Mutations in a minibinder against a bacterial HigA-family antidote protein

Target, an addiction module antidote protein of the HigA family: MLPNTVHPGEFLQDILNDRRITQAQLARHIKVEPGVISLICKGRRGISAVMAKKLARALGTDPELWINLQSTYDLTQADDPDFGRLRA

Starting binder, 71 residues: SRHVLVIVDPDLNVDVYPPNDDEPDKDARASARKVGDIYDVTVEYEGRTFLVRDLYRPPGSPDITFAIRLN

Predicted structure:
Amino acid sequence: MLPNTVHPGEFLQDILNDRRITQAQLARHIKVEPGVISLICKGRRGISAVMAKKLARALGTDPELWINLQSTYDLTQADDPDFGRLRA
Amino acid sequence: SRHVLVIVDPDLNVDVYPPNDDEPDKDARASARKVGDIYDVTVEYEGRTFLVRDLYRPPGSPDITFAIRLN
Repeated sequence: MLPNTVHPGEFLQDILNDRRITQAQLARHIKVEPGVISLICKGRRGISAVMAKKLARALGTDPELWINLQSTYDLTQADDPDFGRLRA
Repeated sequence: SRHVLVIVDPDLNVDVYPPNDDEPDKDARASARKVGDIYDVTVEYEGRTFLVRDLYRPPGSPDITFAIRLN
């Protein structure tokens, strides 16, 4: 079974689609380059704390939503370390 | 495409939010289990079953928050 978690940017694109907001409209409103929004939605760039606050304000979501989606995704996607616990 | 948002609290209660909905779906059935630091979550939504494995809870958050793609 494949993991079903998705990059937070895919979730963002889903919201934009449902509300009929283009990436360009969002970028203009939150005063970022449209390419930044495109990279996030493609899963090529993560959502920073600054971006989380901007998205929350623009879309009426809780900023912790974006932070939690990103951190859960990052932690779950990261490779397991190949070393054990450090001993004192 | 459509996504549900899933939130697992520290007591392993699972809330499933339909696409673009601020309220959890009362009819969704979901469960979570924890083995060590790893969580597995099962979500039943619209007659489909999704098993999401190997989730980690990020430090600084009481909850695990993730999305599932419905297609």

The site was mostly helical, with a loop near the target's N-terminus on one side. In the starting model, the binder's first and sixth strands lay against target V6, E10, F11, D14, L65 and L69. One binder loop reached target D18, and another ran along target S71, T72, L75 and T76. All structures and outcomes described here were computed, and none was measured.

Each mutant was built on the template, meaning the best design up to that point, and compared with it. Residues belong to the binder unless marked as the target's.

Mutant 1. D54→I + R69→E was predicted to bind worse, and the template was kept. R69, on strand 6, had packed against target V6 and formed a salt bridge with target E10. Glutamate lost both and put a negative charge beside E10, a plausible cause. On strand 5, position 54 went from grazing target T76 to packing against target T72, while Y56 lost its contacts with target L75 and T76.

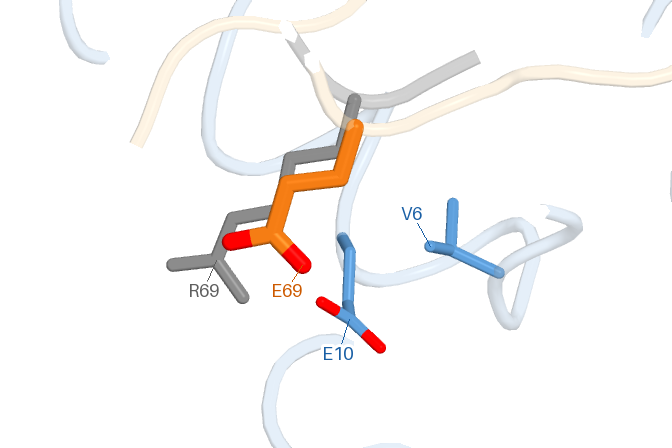
R69→E beside target V6 and E10, with the old side chain in gray, the new one in orange and target residues in blue. The close-ups each come from a single predicted structure, whose polar contacts are dashed; only those that persist from model to model count as bonds in the text.

Mutant 2. For Y56→W + R69→E, the predicted effect was negative. Tryptophan in the loop still lay against target L75 but lacked the tyrosine's backbone hydrogen bond to target T76. E69 again faced target E10. The shared charge reversal was a likely contributor to both setbacks, though it was never tested alone.

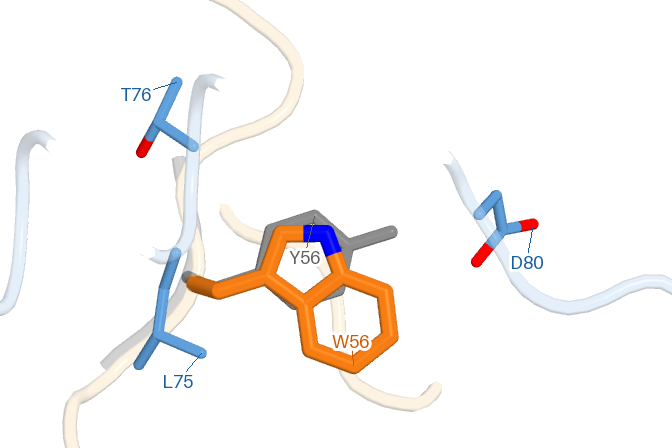
Y56→W with target L75, T76 and D80.

Mutant 3. P18→L was predicted to stabilize the complex greatly and became the template. Neither residue at this loop position made steady contact with the target, but its neighbors shifted. P19 now packed against target F11, and N20 traded target D18 for a hydrogen bond and packing with target R19. Removing a rigid proline may have let the loop settle more favorably.

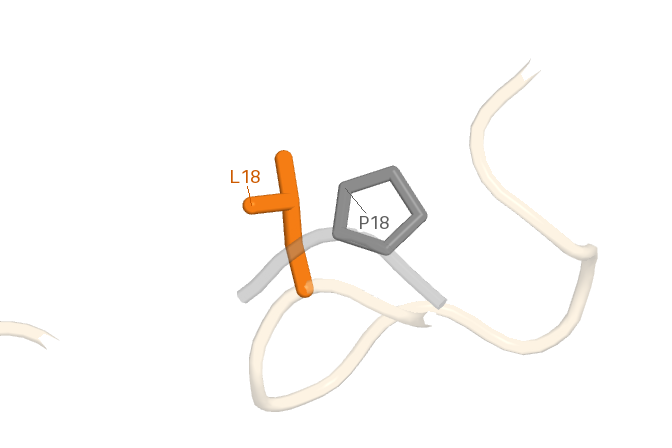
P18→L, with no target residue near enough to be drawn.

Mutant 4. F66→H was predicted to be harmful and was dropped. On strand 6, histidine kept the phenylalanine's contact with target T5, reached target T72 and hydrogen-bonded to the backbone of target V6. N20, however, stopped packing against target R19. The added contacts did not explain the outcome; a polar ring may simply suit this position less well.

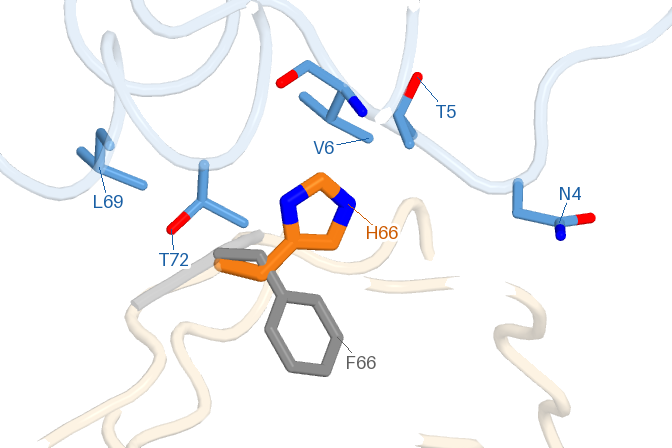
F66→H among target N4, T5, V6, L69 and T72.

Mutant 5. The P19→V + D25→T mutant was predicted to bind better, and both mutations were carried forward. Proline had touched only target F11, whereas valine packed against target F11, D14, I15 and D18. N20 also regained its hydrogen bond to target D18. Loop position 25 had no steady contact before or after, so the valine's fit against the hydrophobic F11 and I15 of the target was the likelier explanation, though it was not isolated.

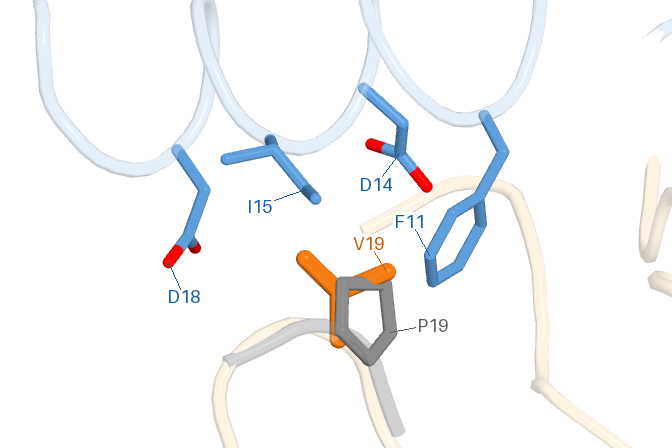
P19→V against target F11, D14, I15 and D18.

Mutant 6. I38→L was predicted to be harmless, with no clear gain, so the template stood. Neither isomer at this strand 4 position engaged the target. Elsewhere, P58 picked up a contact with target L75.

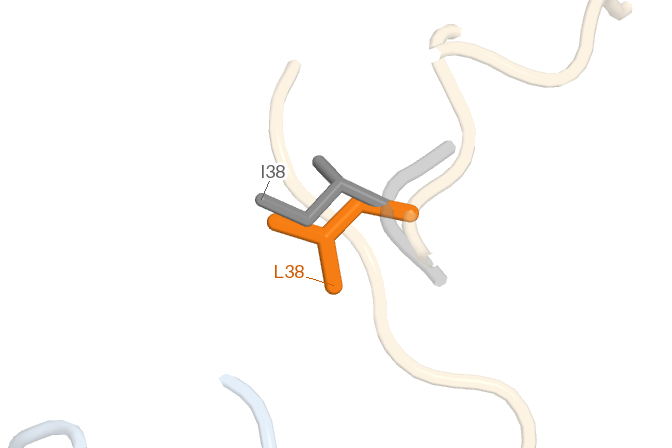
I38→L, too far from the target for any of its residues to be drawn.

Mutant 7. L5→I + V52→I was predicted to destabilize the complex severely. On strand 1, isoleucine met the same target residues as leucine: F11, L65 and L69. Position 52, on strand 5, stayed at the fringe of the target's N-terminal loop. N20 lost its packing on target R19, and A67 lost its packing on target F11 while gaining a backbone hydrogen bond to target V6. Branching nearer the backbone at position 5 may have spoiled the fit, but the contacts did not account for so large a drop.

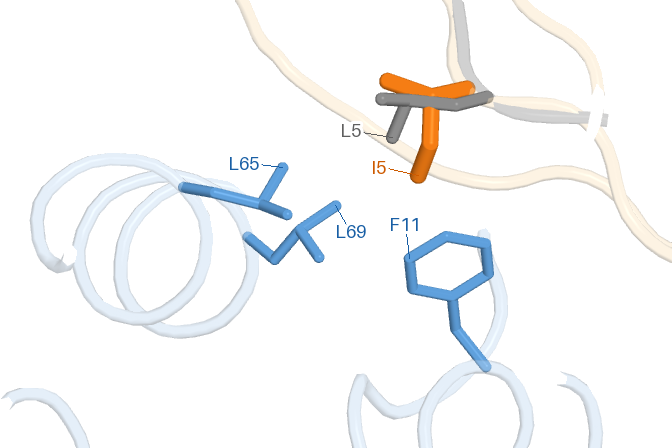
L5→I with target F11, L65 and L69.

Mutant 8. With Y56→D + I64→Q, the predicted effect was strongly negative. The tyrosine had packed against target L75, made a backbone hydrogen bond with target T76 and hydrogen-bonded to target D80. Aspartate, short and charged like target D80, kept none of this. Position 64, on strand 6, only brushed target T72 in either form, so losing the tyrosine probably mattered more.

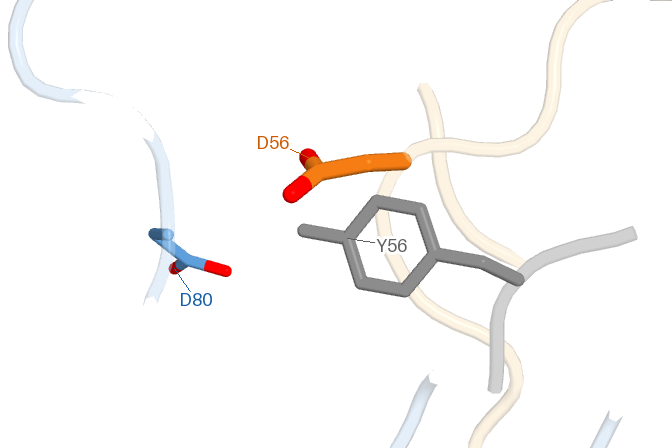
Y56→D near target D80, with the old binder superimposed on the new pose.

Mutant 9. R57→M + S61→H was predicted to bind worse. These loop residues had only grazed target L75 and N68, respectively, and their replacements made no steady contact. Y56 lost its hydrogen bond to target D80, and P58 exchanged target S71 for target L75, suggesting that the loop had moved unfavorably.

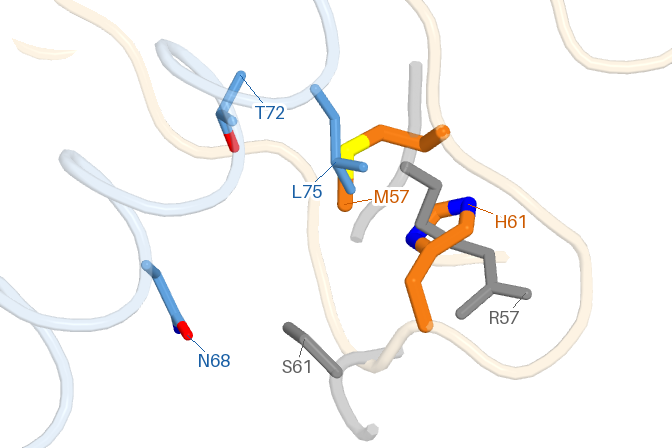
R57→M + S61→H near target N68, T72 and L75.

Mutant 10. V19→D + I68→M was predicted to be very harmful. Aspartate gave up all of the valine's packing and brought a like charge close to target D18. Next door, N20 lost its hydrogen bonds to target D18 and R19. Position 68, on strand 6, lost only a faint contact with target V6, so the acid in the loop was the more probable cause.

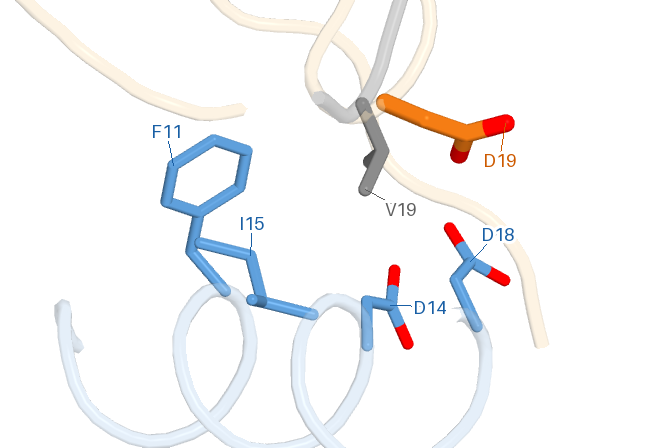
V19→D facing target F11, D14, I15 and D18.

Mutant 11. I38→L + V43→I + R53→E + L70→I was predicted to be helpful, and all four mutations entered the template. They lay on strands 4, 5 and 6, and none of these positions had steady target contact before or after. H3 gained a hydrogen bond to target E10, and A67 paired its backbone with that of target V6. In exchange, H3 left target F11 and R2 lost a backbone hydrogen bond to target D14. The benefit was presumably indirect and could not be assigned to one mutation, although I38→L alone had been neutral.

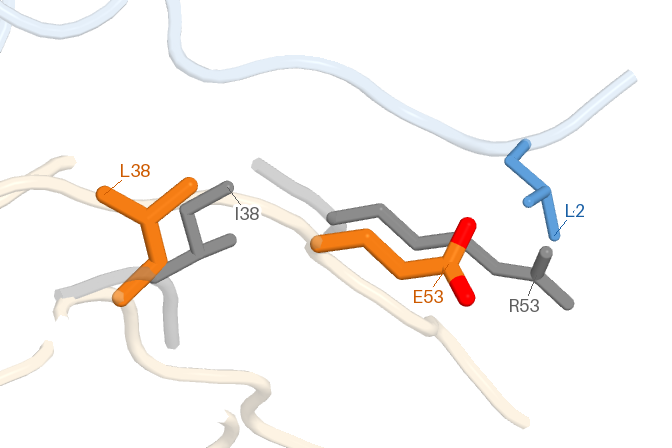
R53→E and I38→L, with target L2.

Mutant 12. The predicted effect of D21→E + L51→V was neutral, and neither was kept. Loop position 21 stayed clear of the target. On strand 5, where leucine had no steady contact, V51 made a backbone hydrogen bond with target N4, while R69 stopped packing against target V6.

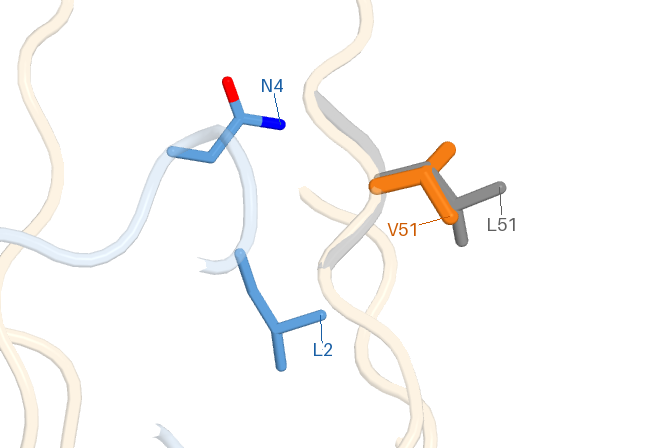
L51→V near target L2 and N4.

Mutant 13. L5→E was predicted to bind far worse. Glutamate still touched target F11 and L65 but lost target L69. This single mutation isolated the importance of position 5, and the likely cost was burying a carboxylate in a hydrophobic patch that it filled poorly.

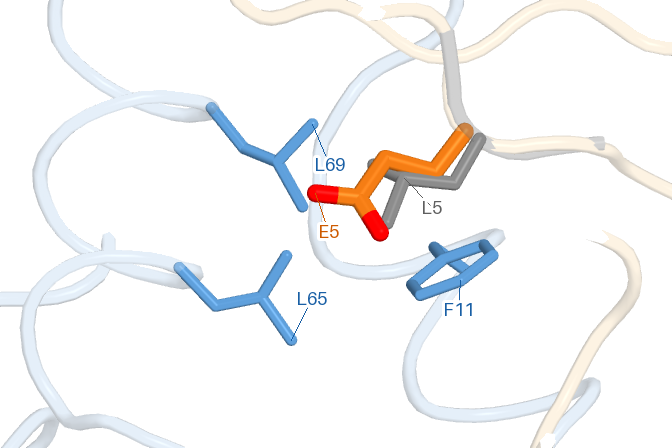
L5→E at target F11, L65 and L69.

Mutant 14. L5→W + E53→S + P59→E + I64→T was predicted to destabilize the complex markedly. Tryptophan retained target F11 and L65 but not target L69, perhaps being too bulky to sit as leucine had. S53 newly grazed target P3, position 59 lost its slight contact with target L75, and T64 packed more closely against target T72. V19 also lost target D18, N20 its packing on target R19, and Y56 its bond to target D80. The four mutations' effects could not be separated.

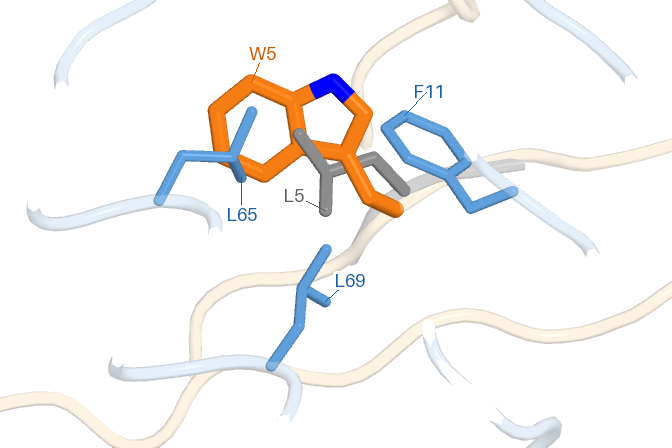
L5→W with target F11, L65 and L69.

Mutant 15. For L5→F + E53→L + S61→F + I68→M, the predicted effect was negative and large. Phenylalanine at position 5 likewise kept target F11 and L65 and missed target L69. F61 gained packing on target I67 and N68, L53 had no steady contact, and M68 remained peripheral. D63 and T65 gained hydrogen bonds to target N68, but H3 lost one to target D14 and P58 left target T72. The result was consistent with a need for leucine's shape at position 5, though the other mutations may have contributed.

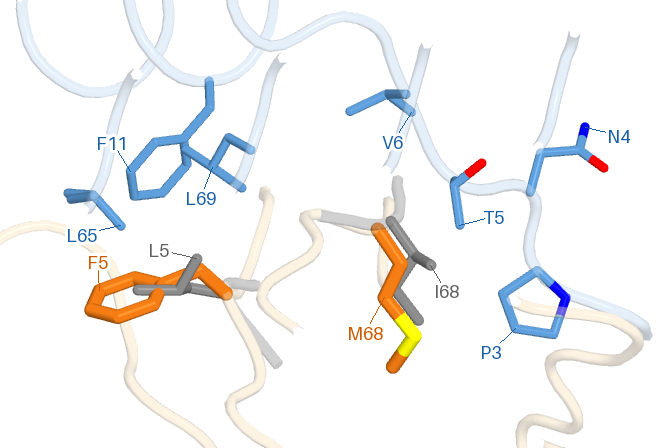
L5→F and I68→M with target P3, N4, T5, V6, F11, L65 and L69.

Mutant 16. D15→S + L51→V was predicted to bind about as well as the template and was not adopted. Position 15, on strand 2, had no steady contact in either form, and V51 merely brushed target L2 and P3.

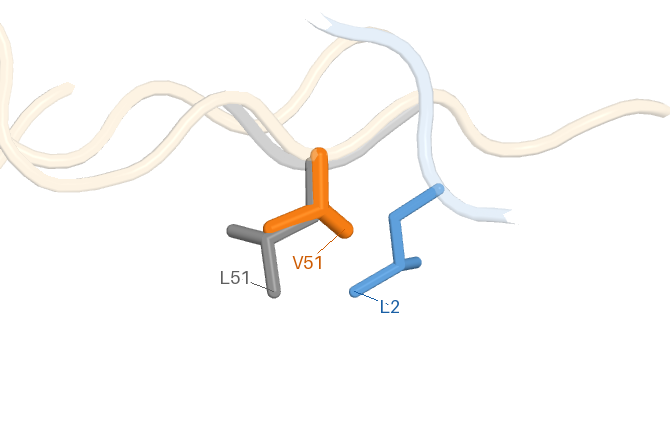
L51→V beside target L2.

The best design overall was mutant 11, carrying P18→L + P19→V + D25→T + I38→L + V43→I + R53→E + L70→I. It was predicted to bind far better than the starting binder, and its interface was modelled with confidence.

Final binder: SRHVLVIVDPDLNVDVYLVNDDEPTKDARASARKVGDLYDVTIEYEGRTFLVEDLYRPPGSPDITFAIRIN

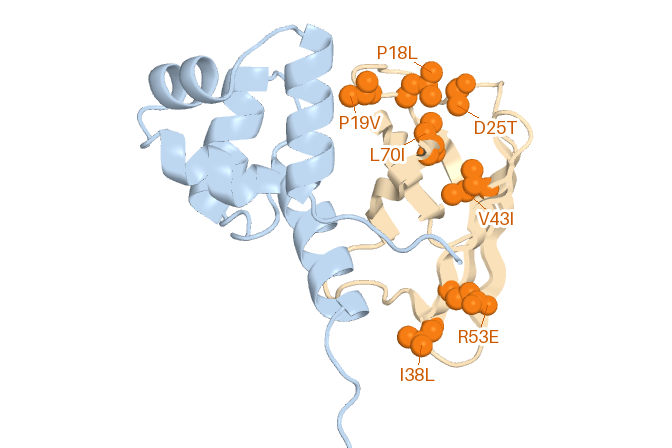
The final complex, with the target in pale blue, the binder in pale orange and side chains that differ from the start as orange spheres.

For this target, the predictions favored leucine at position 5, against target F11, L65 and L69; every mutant with an acidic, aromatic or β-branched residue there fared far worse. They favored leucine over proline at 18, and a small hydrophobic residue such as valine at 19, against target F11 and I15, with the polar N20 bonding to target D18 and R19. On the other side, they favored tyrosine at 56, spanning target L75, T76 and D80, with its loop undisturbed. On strand 6, phenylalanine was preferred to histidine at 66, and arginine at 69 complemented target E10. H3, P58, T65 and the backbone of A67 completed the interface but were never mutated. The main things to avoid were changes to L5 and acidic side chains at 19, 56 and 69, near the target's own acidic residues, although those three were tested only alongside other mutations.